# Fitting a nanobody to a bacterial DUF5615 protein

How can a binder cover oily side chains while also satisfying the charges and backbone groups beside them? That is the problem at this site on a bacterial DUF5615 domain-containing protein, where helices, strands and loops meet.

Target sequence: MIFWVDAQLPPNLADWLRRTFKVEAYALRELGLHDADDLEIFKRAQQEGIVLISKDSDFVELLLRQQPPPQLLWVTCGNTTNQRLEELFDEVFTQALQLLVEGHVVVELADKS

Starting nanobody: EVQLVESGGGVVQPGGSLRLSCAASGFTILMYTMHWVRQAPGKGPEWVSSIIALGGRTLYADSVKGRFTISRDNSKNTLYLQMNSLRPEDTALYYCARTLIRYVLPDEPRPLYDYSSQGTLVTVSS

Structure prediction before any mutation:
Amino acid sequence: MIFWVDAQLPPNLADWLRRTFKVEAYALRELGLHDADDLEIFKRAQQEGIVLISKDSDFVELLLRQQPPPQLLWVTCGNTTNQRLEELFDEVFTQALQLLVEGHVVVELADKS
Amino acid sequence: EVQLVESGGGVVQPGGSLRLSCAASGFTILMYTMHWVRQAPGKGPEWVSSIIALGGRTLYADSVKGRFTISRDNSKNTLYLQMNSLRPEDTALYYCARTLIRYVLPDEPRPLYDYSSQGTLVTVSS
């Protein structure tokens, strides 16, 4: 399972995921997709085992219309610091990963209300 | 318009079998984790079984393992529950439900089901 981290998320998040959870992860700029629109990103991600990590609800709509792959880890917490985002991922990413491995198409990471 | 319409309920004697169907329209069941849920008279909802969107992994409540089988036919956009070796305690209103988005803590519990059917009555009695 390979994670692609959208540009709206902190640029070091992919490296942090690799170091902390020992998963294969890339920021979109590492894939040459920094300036790509959502449709181009989605079409390039249409490969088995790819999970997009994004704040953008447009990927939910694309999945409903064009079917998986990819799966989506959808981050819906509001404006937050990089530190708070890392705390959230540290708390919940293992559970999110299990749900993705089980075959759920969209897993949402929300912050505490 | 999203709809889930179930059928196949009825009265059956202990030890008998029933097959429930849940026909979906307005969406493709392959995209969703599909569930069977039951509600016995005077009790809250009880999860019975699920079939996961990708890969079609099946999950069962302990109370029904080995007796009930969830399945789906994506070409008919229909979910099934085969119920064997029925017991009086299986008497309930059975409904199907769907989930697109799985939520991970720390939020307040959110509804797991984003749409649920009306239900079909199953009565198991002598």
């Amino acid at each position: 399972m390979i994670f692609w981290v959208d540009a709206q998320l902190p640029p070091n998040l992919a490296d942090w995921l690799r170091r902390t959870f020992k998963v294969e992860a890339y920021a979109l700029r590492e894939l040459g997709l920094h300036d790509a629109d959502d449709l181009e990103i989605f079409k390039r991600a249409q490969q088995e085992g790819i999970v997009l990590i994004s704040k953008d609800s447009d990927f939910v709509e694309l999945l409903l219309r064009q079917q998986p792959p990819p799966q989506l880890l959808w981050v819906t917490c509001g404006n937050t610091t990089n530190q708070r985002l890392e705390e959230l991922f540290d708390e919940v990413f293992t559970q999110a990963l299990q749900l993705l491995v089980e075959g759920h198409v969209v897993v949402e990471l929300a912050d505490k209300s | 318009e999203v709809q889930l319409v179930e059928s196949g309920g009825g009265v059956v004697q202990p030890g008998g079998s029933l097959r429930l169907s849940c026909a979906a329209s307005g969406f493709t069941i392959l995209m969703y984790t599909m569930h069977w849920v039951r509600q016995a008279p005077g009790k809250g909802p009880e999860w019975v079984s699920s079939i996961i969107a990708l890969g079609g992994r099946t999950l069962y409540a302990d109370s029904v393992k080995g007796r009930f089988t969830i399945s789906r036919d994506n070409s008919k956009n229909t979910l099934y529950l085969q119920m064997n070796s029925l017991r009086p305690e299986d008497t309930a209103l059975y409904y199907c439900a769907r989930t697109l988005i799985r939520y991970v803590l720390p939020d307040e519990p959110r509804p797991l089901y984003d749409y649920s059917s009306q239900g079909t009555l199953v009565t198991v009695s002598s």

All structures and binding outcomes here come from computation, and none has been checked by experiment. Numbering runs sequentially along each chain, without an antibody scheme. Each round alters the working design, meaning the best so far.

## Round 1: Arg102Tyr and Tyr103Arg

Is Arg102Tyr with Tyr103Arg worth pursuing? Yes, it is predicted to bind far better and becomes the working design.

Binder Arg103 forms a salt bridge with target Glu108, which tyrosine only touched. Binder Tyr102 loses a hydrogen bond to target His104 but keeps the backbone bonds to the target strand at Val106 and Glu108. Charge pairing plausibly helps, though the swaps are not separated.

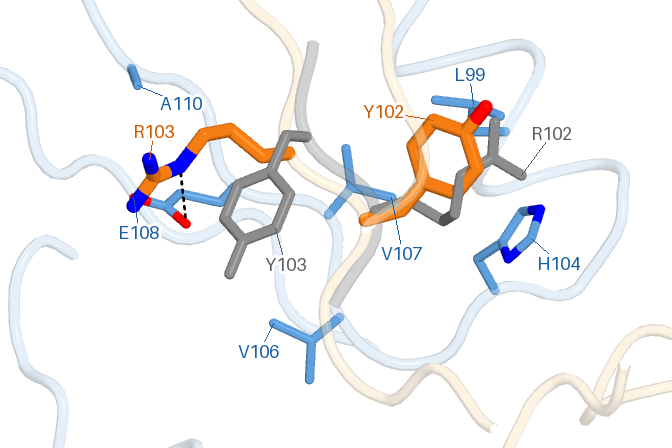
Arg102Tyr and Tyr103Arg, with old side chains gray, new ones orange, and target residues including His104 and Glu108 blue. Throughout, dashed lines are the polar contacts of just the one model drawn; the text counts only contacts that most of the models share.

## Round 2: Ala53Gln and Ile101Phe

Is binding impaired by Ala53Gln with Ile101Phe? Yes, in the prediction, so both are dropped.

Binder Gln53 hydrogen-bonds to the backbone of target Val105, which alanine only grazed. Binder Phe101 keeps target Trp74 and Val106 and adds Glu108. These extra contacts leave the decline unexplained.

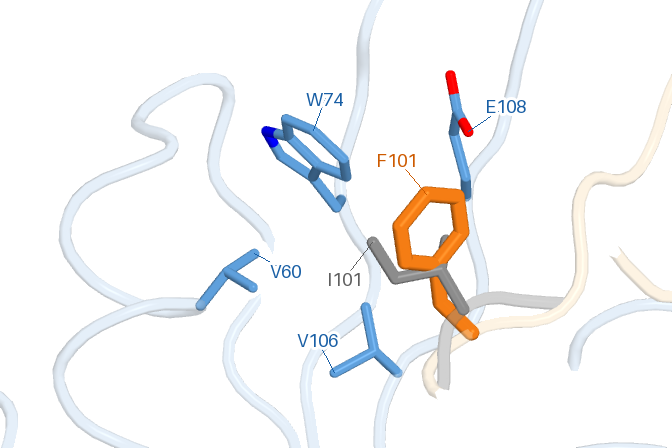
Ile101Phe beside target Trp74, Val106 and Glu108.

## Round 3: Ile52Ser

If built, would Ile52Ser beat the working design? Probably not; it is expected to fall short and is set aside.

Isoleucine covers the target loop at Glu102, Gly103 and His104. Serine keeps Gly103 and bonds to the Glu102 backbone, apparently too little to repay the lost nonpolar contact here.

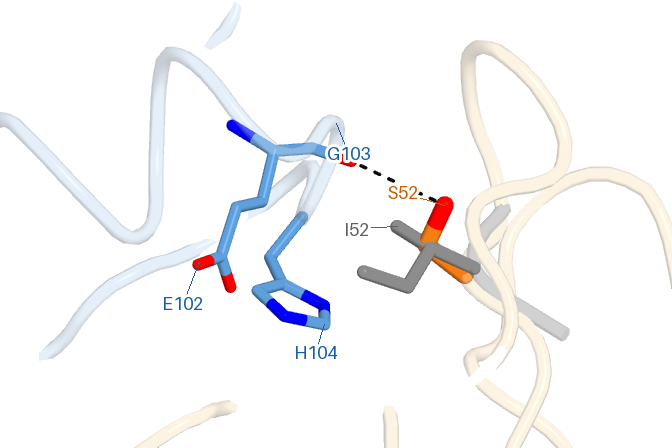
Ile52Ser beside target Glu102, Gly103 and His104.

## Round 4: Ile101Pro and Leu105Ser

Where does Ile101Pro with Leu105Ser stand? Far behind the working design in predicted binding, so neither stays.

Binder Pro101 still touches target Trp74 and Val106, while Ser105 keeps target Ala110 but loses Asp111. The salt bridge from binder Arg57 to target Glu102 also disappears. Proline may strain the binding loop, but either swap could be responsible.

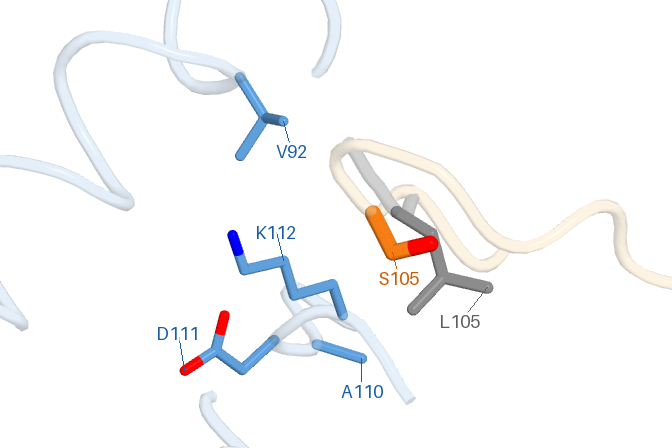
Leu105Ser near target Ala110 and Asp111.

## Round 5: Thr28Asn and Ile52Ser

Do Thr28Asn and Ile52Ser strengthen or weaken the complex? They weaken it in the model, and the working design stands.

Binder Asn28 merely brushes target Gln67, where threonine had no lasting contact. Binder Ser52 again trades nonpolar contact for a hydrogen bond, and Arg57 loses its salt bridge.

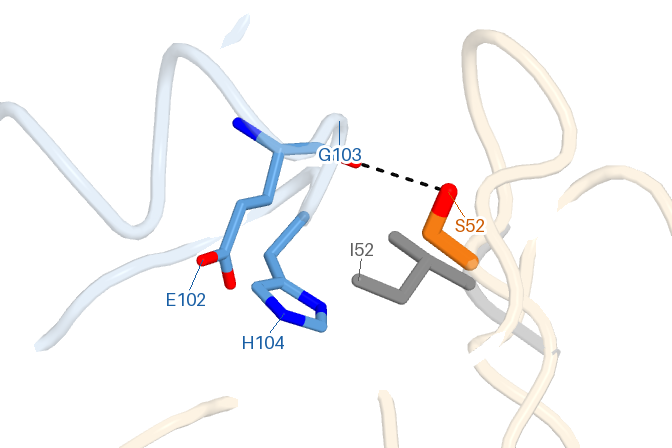
Ile52Ser with target Glu102, Gly103 and His104.

## Round 6: Ile101Phe and Pro106Leu

Is Ile101Phe with Pro106Leu worth taking further? No, its predicted binding is far worse.

In the working design, Ile101 meets target Trp74 and Val106, and Pro106 rests against the target's helical Leu88, Glu91 and Val92. Larger side chains may crowd these spots, but the variant cannot be placed reliably enough to tell.

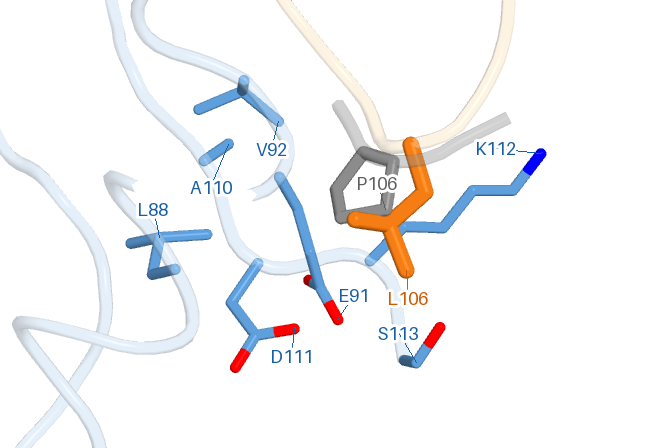
Pro106Leu near target Leu88, Glu91 and Val92.

## Round 7: Thr33Arg and Tyr102Phe

Does binding suffer with Thr33Arg and Tyr102Phe? Yes, the predicted loss is large, and the pair is discarded.

Binder Thr33 hydrogen-bonds to target His104, and binder Tyr102 lies against that histidine and target Leu99. Arginine may be too long to replace threonine, although the variant's contacts are uncertain.

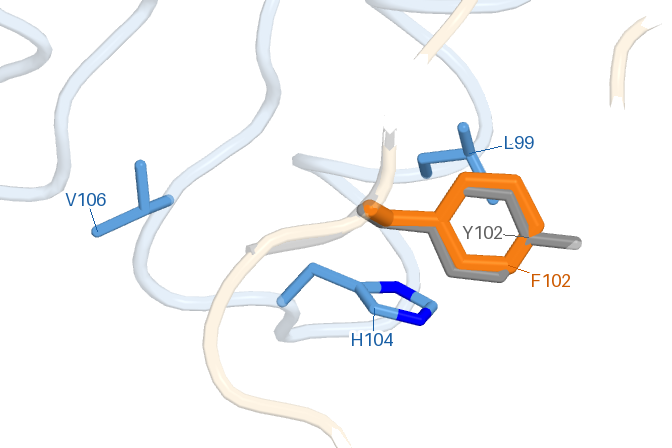
Tyr102Phe near target Leu99, His104 and Val106.

## Round 8: Arg103Glu

Would Arg103Glu outdo the working design? Probably not; its computed binding is weaker, so arginine stays.

The salt bridge with target Glu108 gives way to two neighbouring negative charges, while contact with target Ala110 survives. This lone swap suggests that charge matters here.

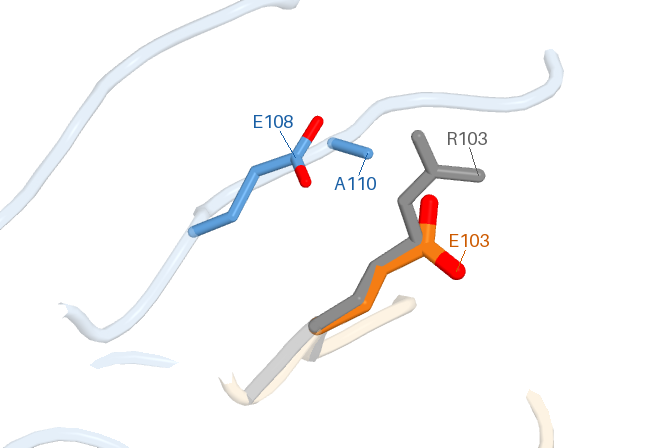
Arg103Glu beside target Glu108 and Ala110.

## Round 9: Leu54Val and Tyr102Gly

How does Leu54Val with Tyr102Gly compare? It is predicted to trail the working design badly and is dropped.

Binder Leu54 spans target Pro68, Gln71, Gly103 and Val105, while Tyr102 covers target Leu99 and His104. Shrinking both probably sacrifices buried surface, but no trustworthy arrangement emerges to show it.

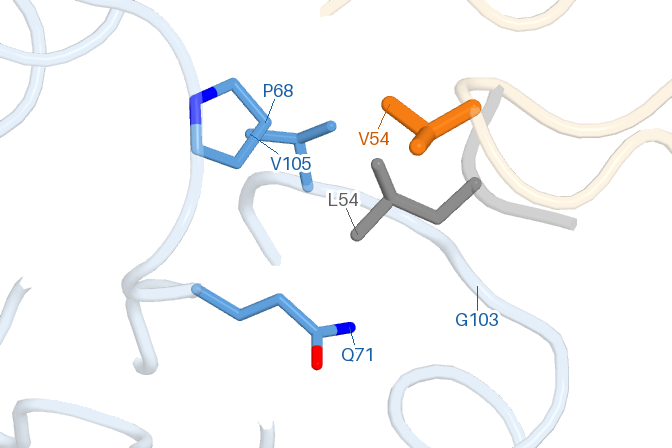
Leu54Val, laid onto the earlier design's pose, near target Pro68, Gln71 and Val105.

## Round 10: Ile52Ser and Tyr102Phe

Do Ile52Ser and Tyr102Phe tighten or loosen the complex? They are predicted to tighten it, and both join the working design.

Binder Ser52 bonds to the backbone of target Glu102, and Phe102 keeps tyrosine's contacts while adding target Val107. Since Ile52Ser alone fell short, phenylalanine makes the difference, perhaps because this largely nonpolar spot prefers a ring without a hydroxyl. That casts suspicion on Thr33Arg in round 7.

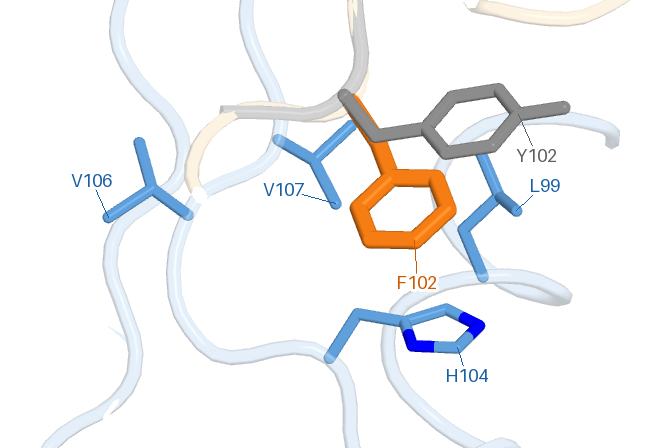
Tyr102Phe beside target Leu99, His104 and Val107.

## Round 11: Ser52His and Phe102Met

Are Ser52His and Phe102Met worth keeping? No, modelled binding is far worse.

Histidine may not fit where serine meets target Glu102 and Gly103, and methionine offers no flat ring to target Leu99 and His104. Without a dependable structure, both explanations remain guesses.

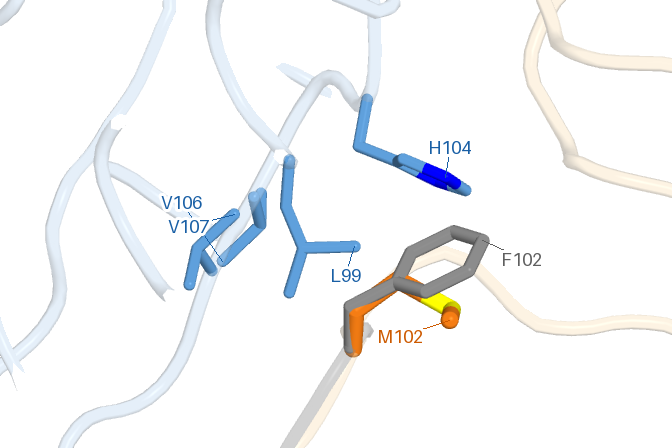
Phe102Met near target Leu99, His104 and Val107.

## Round 12: Leu105Thr

Is binding impaired by Leu105Thr? Not at all; it is predicted to improve, and the swap is kept.

Threonine retains target Ala110 and releases Asp111, which binder Pro106 now touches. Binder Val104 gains target Leu109, though Phe102 loses target Val107. The smaller residue may let the loop settle differently, but these mixed changes give no clear cause.

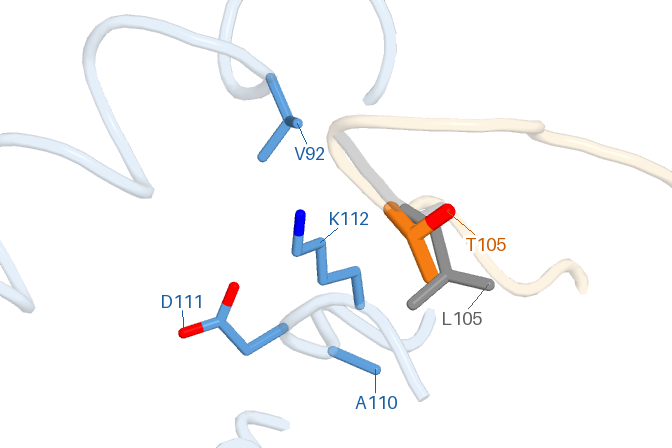
Leu105Thr near target Ala110 and Asp111.

## Round 13: Phe102His and Thr105Ser

Would Phe102His with Thr105Ser beat the working design? Probably not; it is expected to fall far short, so neither is adopted.

Binder His102 gains a hydrogen bond to target His104 but leaves target Leu99. Binder Ser105 touches target Ala110 as threonine did. Lost nonpolar contact is a plausible cause, especially as binder Leu100 also leaves target Val106.

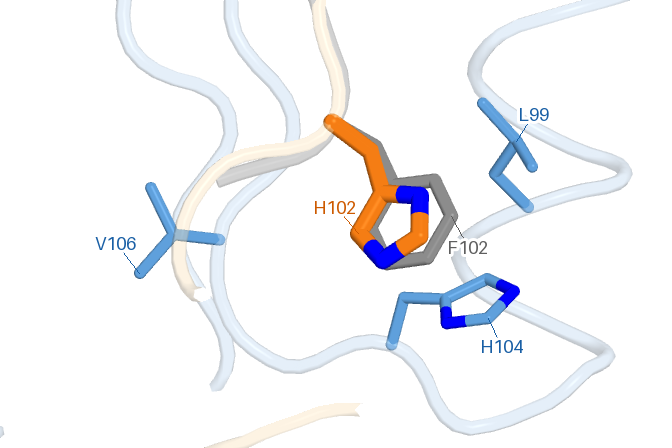
Phe102His near target Leu99, His104 and Val106.

## Round 14: Met31Ile and Arg57Ser

Where do Met31Ile and Arg57Ser put the binder? Ahead of the working design in predicted binding, so both carry forward.

Binder Ile31 keeps target Leu64 and Pro68 but gives up Leu63. Binder Arg57 was by now touching target Glu102 without a salt bridge, and serine adds a bond to that residue's backbone. Binder Leu100 also gains a backbone bond with target Val106. Either swap could supply the benefit.

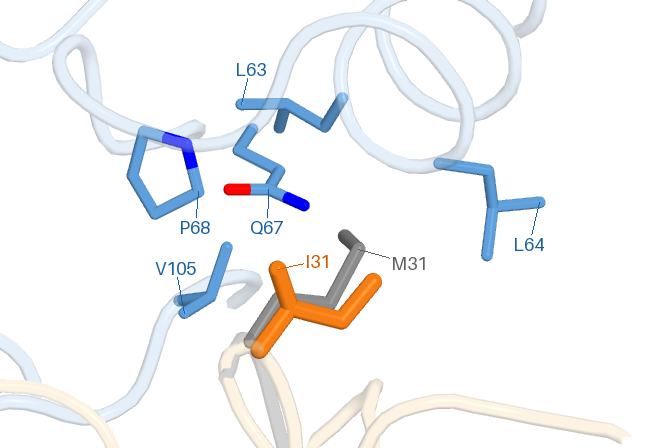
Met31Ile near target Leu63, Leu64 and Pro68.

## Round 15: Ser52Asn and Leu54Phe

Do Ser52Asn and Leu54Phe strengthen or weaken the complex? They greatly weaken it in the model and are dropped.

Binder Asn52 keeps the hydrogen bond but loses target Gly103. Binder Phe54 loses target Val105 and the backbone bond to Gly103, while Ser57 lets go of target Glu102. The added bulk seems to disturb the fit along this target loop.

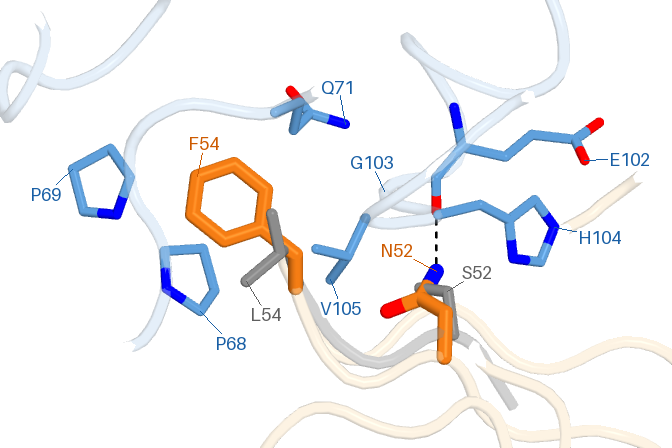
Leu54Phe and Ser52Asn near target Pro68, Glu102, Gly103 and Val105.

## Round 16: Ile31Glu and Ser52Arg

Is Ile31Glu with Ser52Arg worth pursuing? No, it is predicted to bind far worse, and the working design stands.

Glutamate brings charge where isoleucine met the target's nonpolar Leu64 and Pro68, and arginine brings bulk where serine met target Gly103. Either could hurt, but the variant's placement is too uncertain to say.

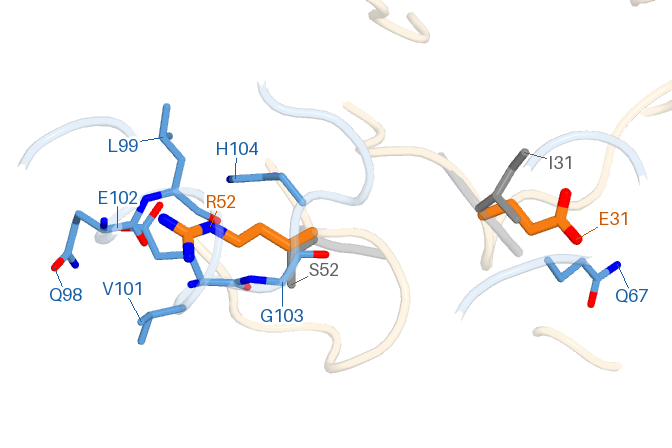
Ser52Arg and Ile31Glu, laid onto the earlier design's pose, near target Gln67, Glu102 and Gly103.

## What this target wants from a binder

The best design overall comes from round 14 and is predicted to bind far better than the start. It carries Met31Ile, Ile52Ser, Arg57Ser, Arg102Phe, Tyr103Arg and Leu105Thr.

Final sequence: EVQLVESGGGVVQPGGSLRLSCAASGFTILIYTMHWVRQAPGKGPEWVSSISALGGSTLYADSVKGRFTISRDNSKNTLYLQMNSLRPEDTALYYCARTLIFRVTPDEPRPLYDYSSQGTLVTVSS

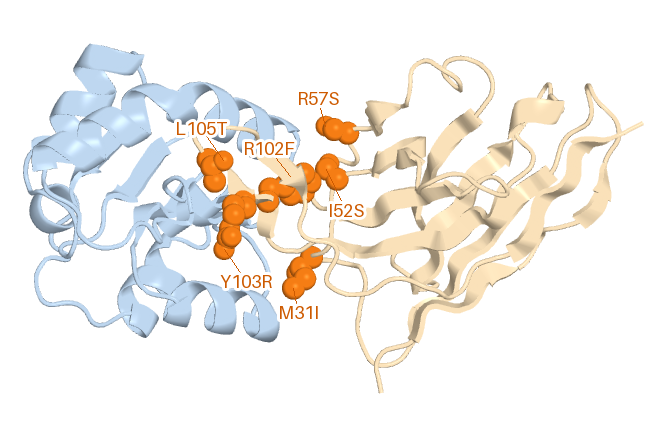
The final complex, with the target pale blue, the binder pale orange, and side chains that differ from the start as orange spheres.

The predictions favor a binder loop whose Leu100, Phe102 and Val104 pair backbone to backbone with the target strand at Val106, Glu108 and Ala110. Along that loop, they favor a nonpolar ring at 102, a positive charge at 103 facing target Glu108, and threonine over leucine at 105. Binder Ile101 and Pro106 cover largely nonpolar patches, though their replacements appear only in paired swaps.

Elsewhere, the favored binder sets aliphatic Ile31 and Leu54 around target Pro68, with small hydroxyl residues at 33, 52 and 57 hydrogen-bonding to target His104 or the Glu102 backbone. Serine at 52 is no gain by itself.

The predictions argue against negative charge at binder position 103. More tentatively, because the swaps come in pairs, they discourage charge at 31, added bulk at 33, 52 or 54, phenylalanine or proline at 101, and glycine, methionine or histidine at 102.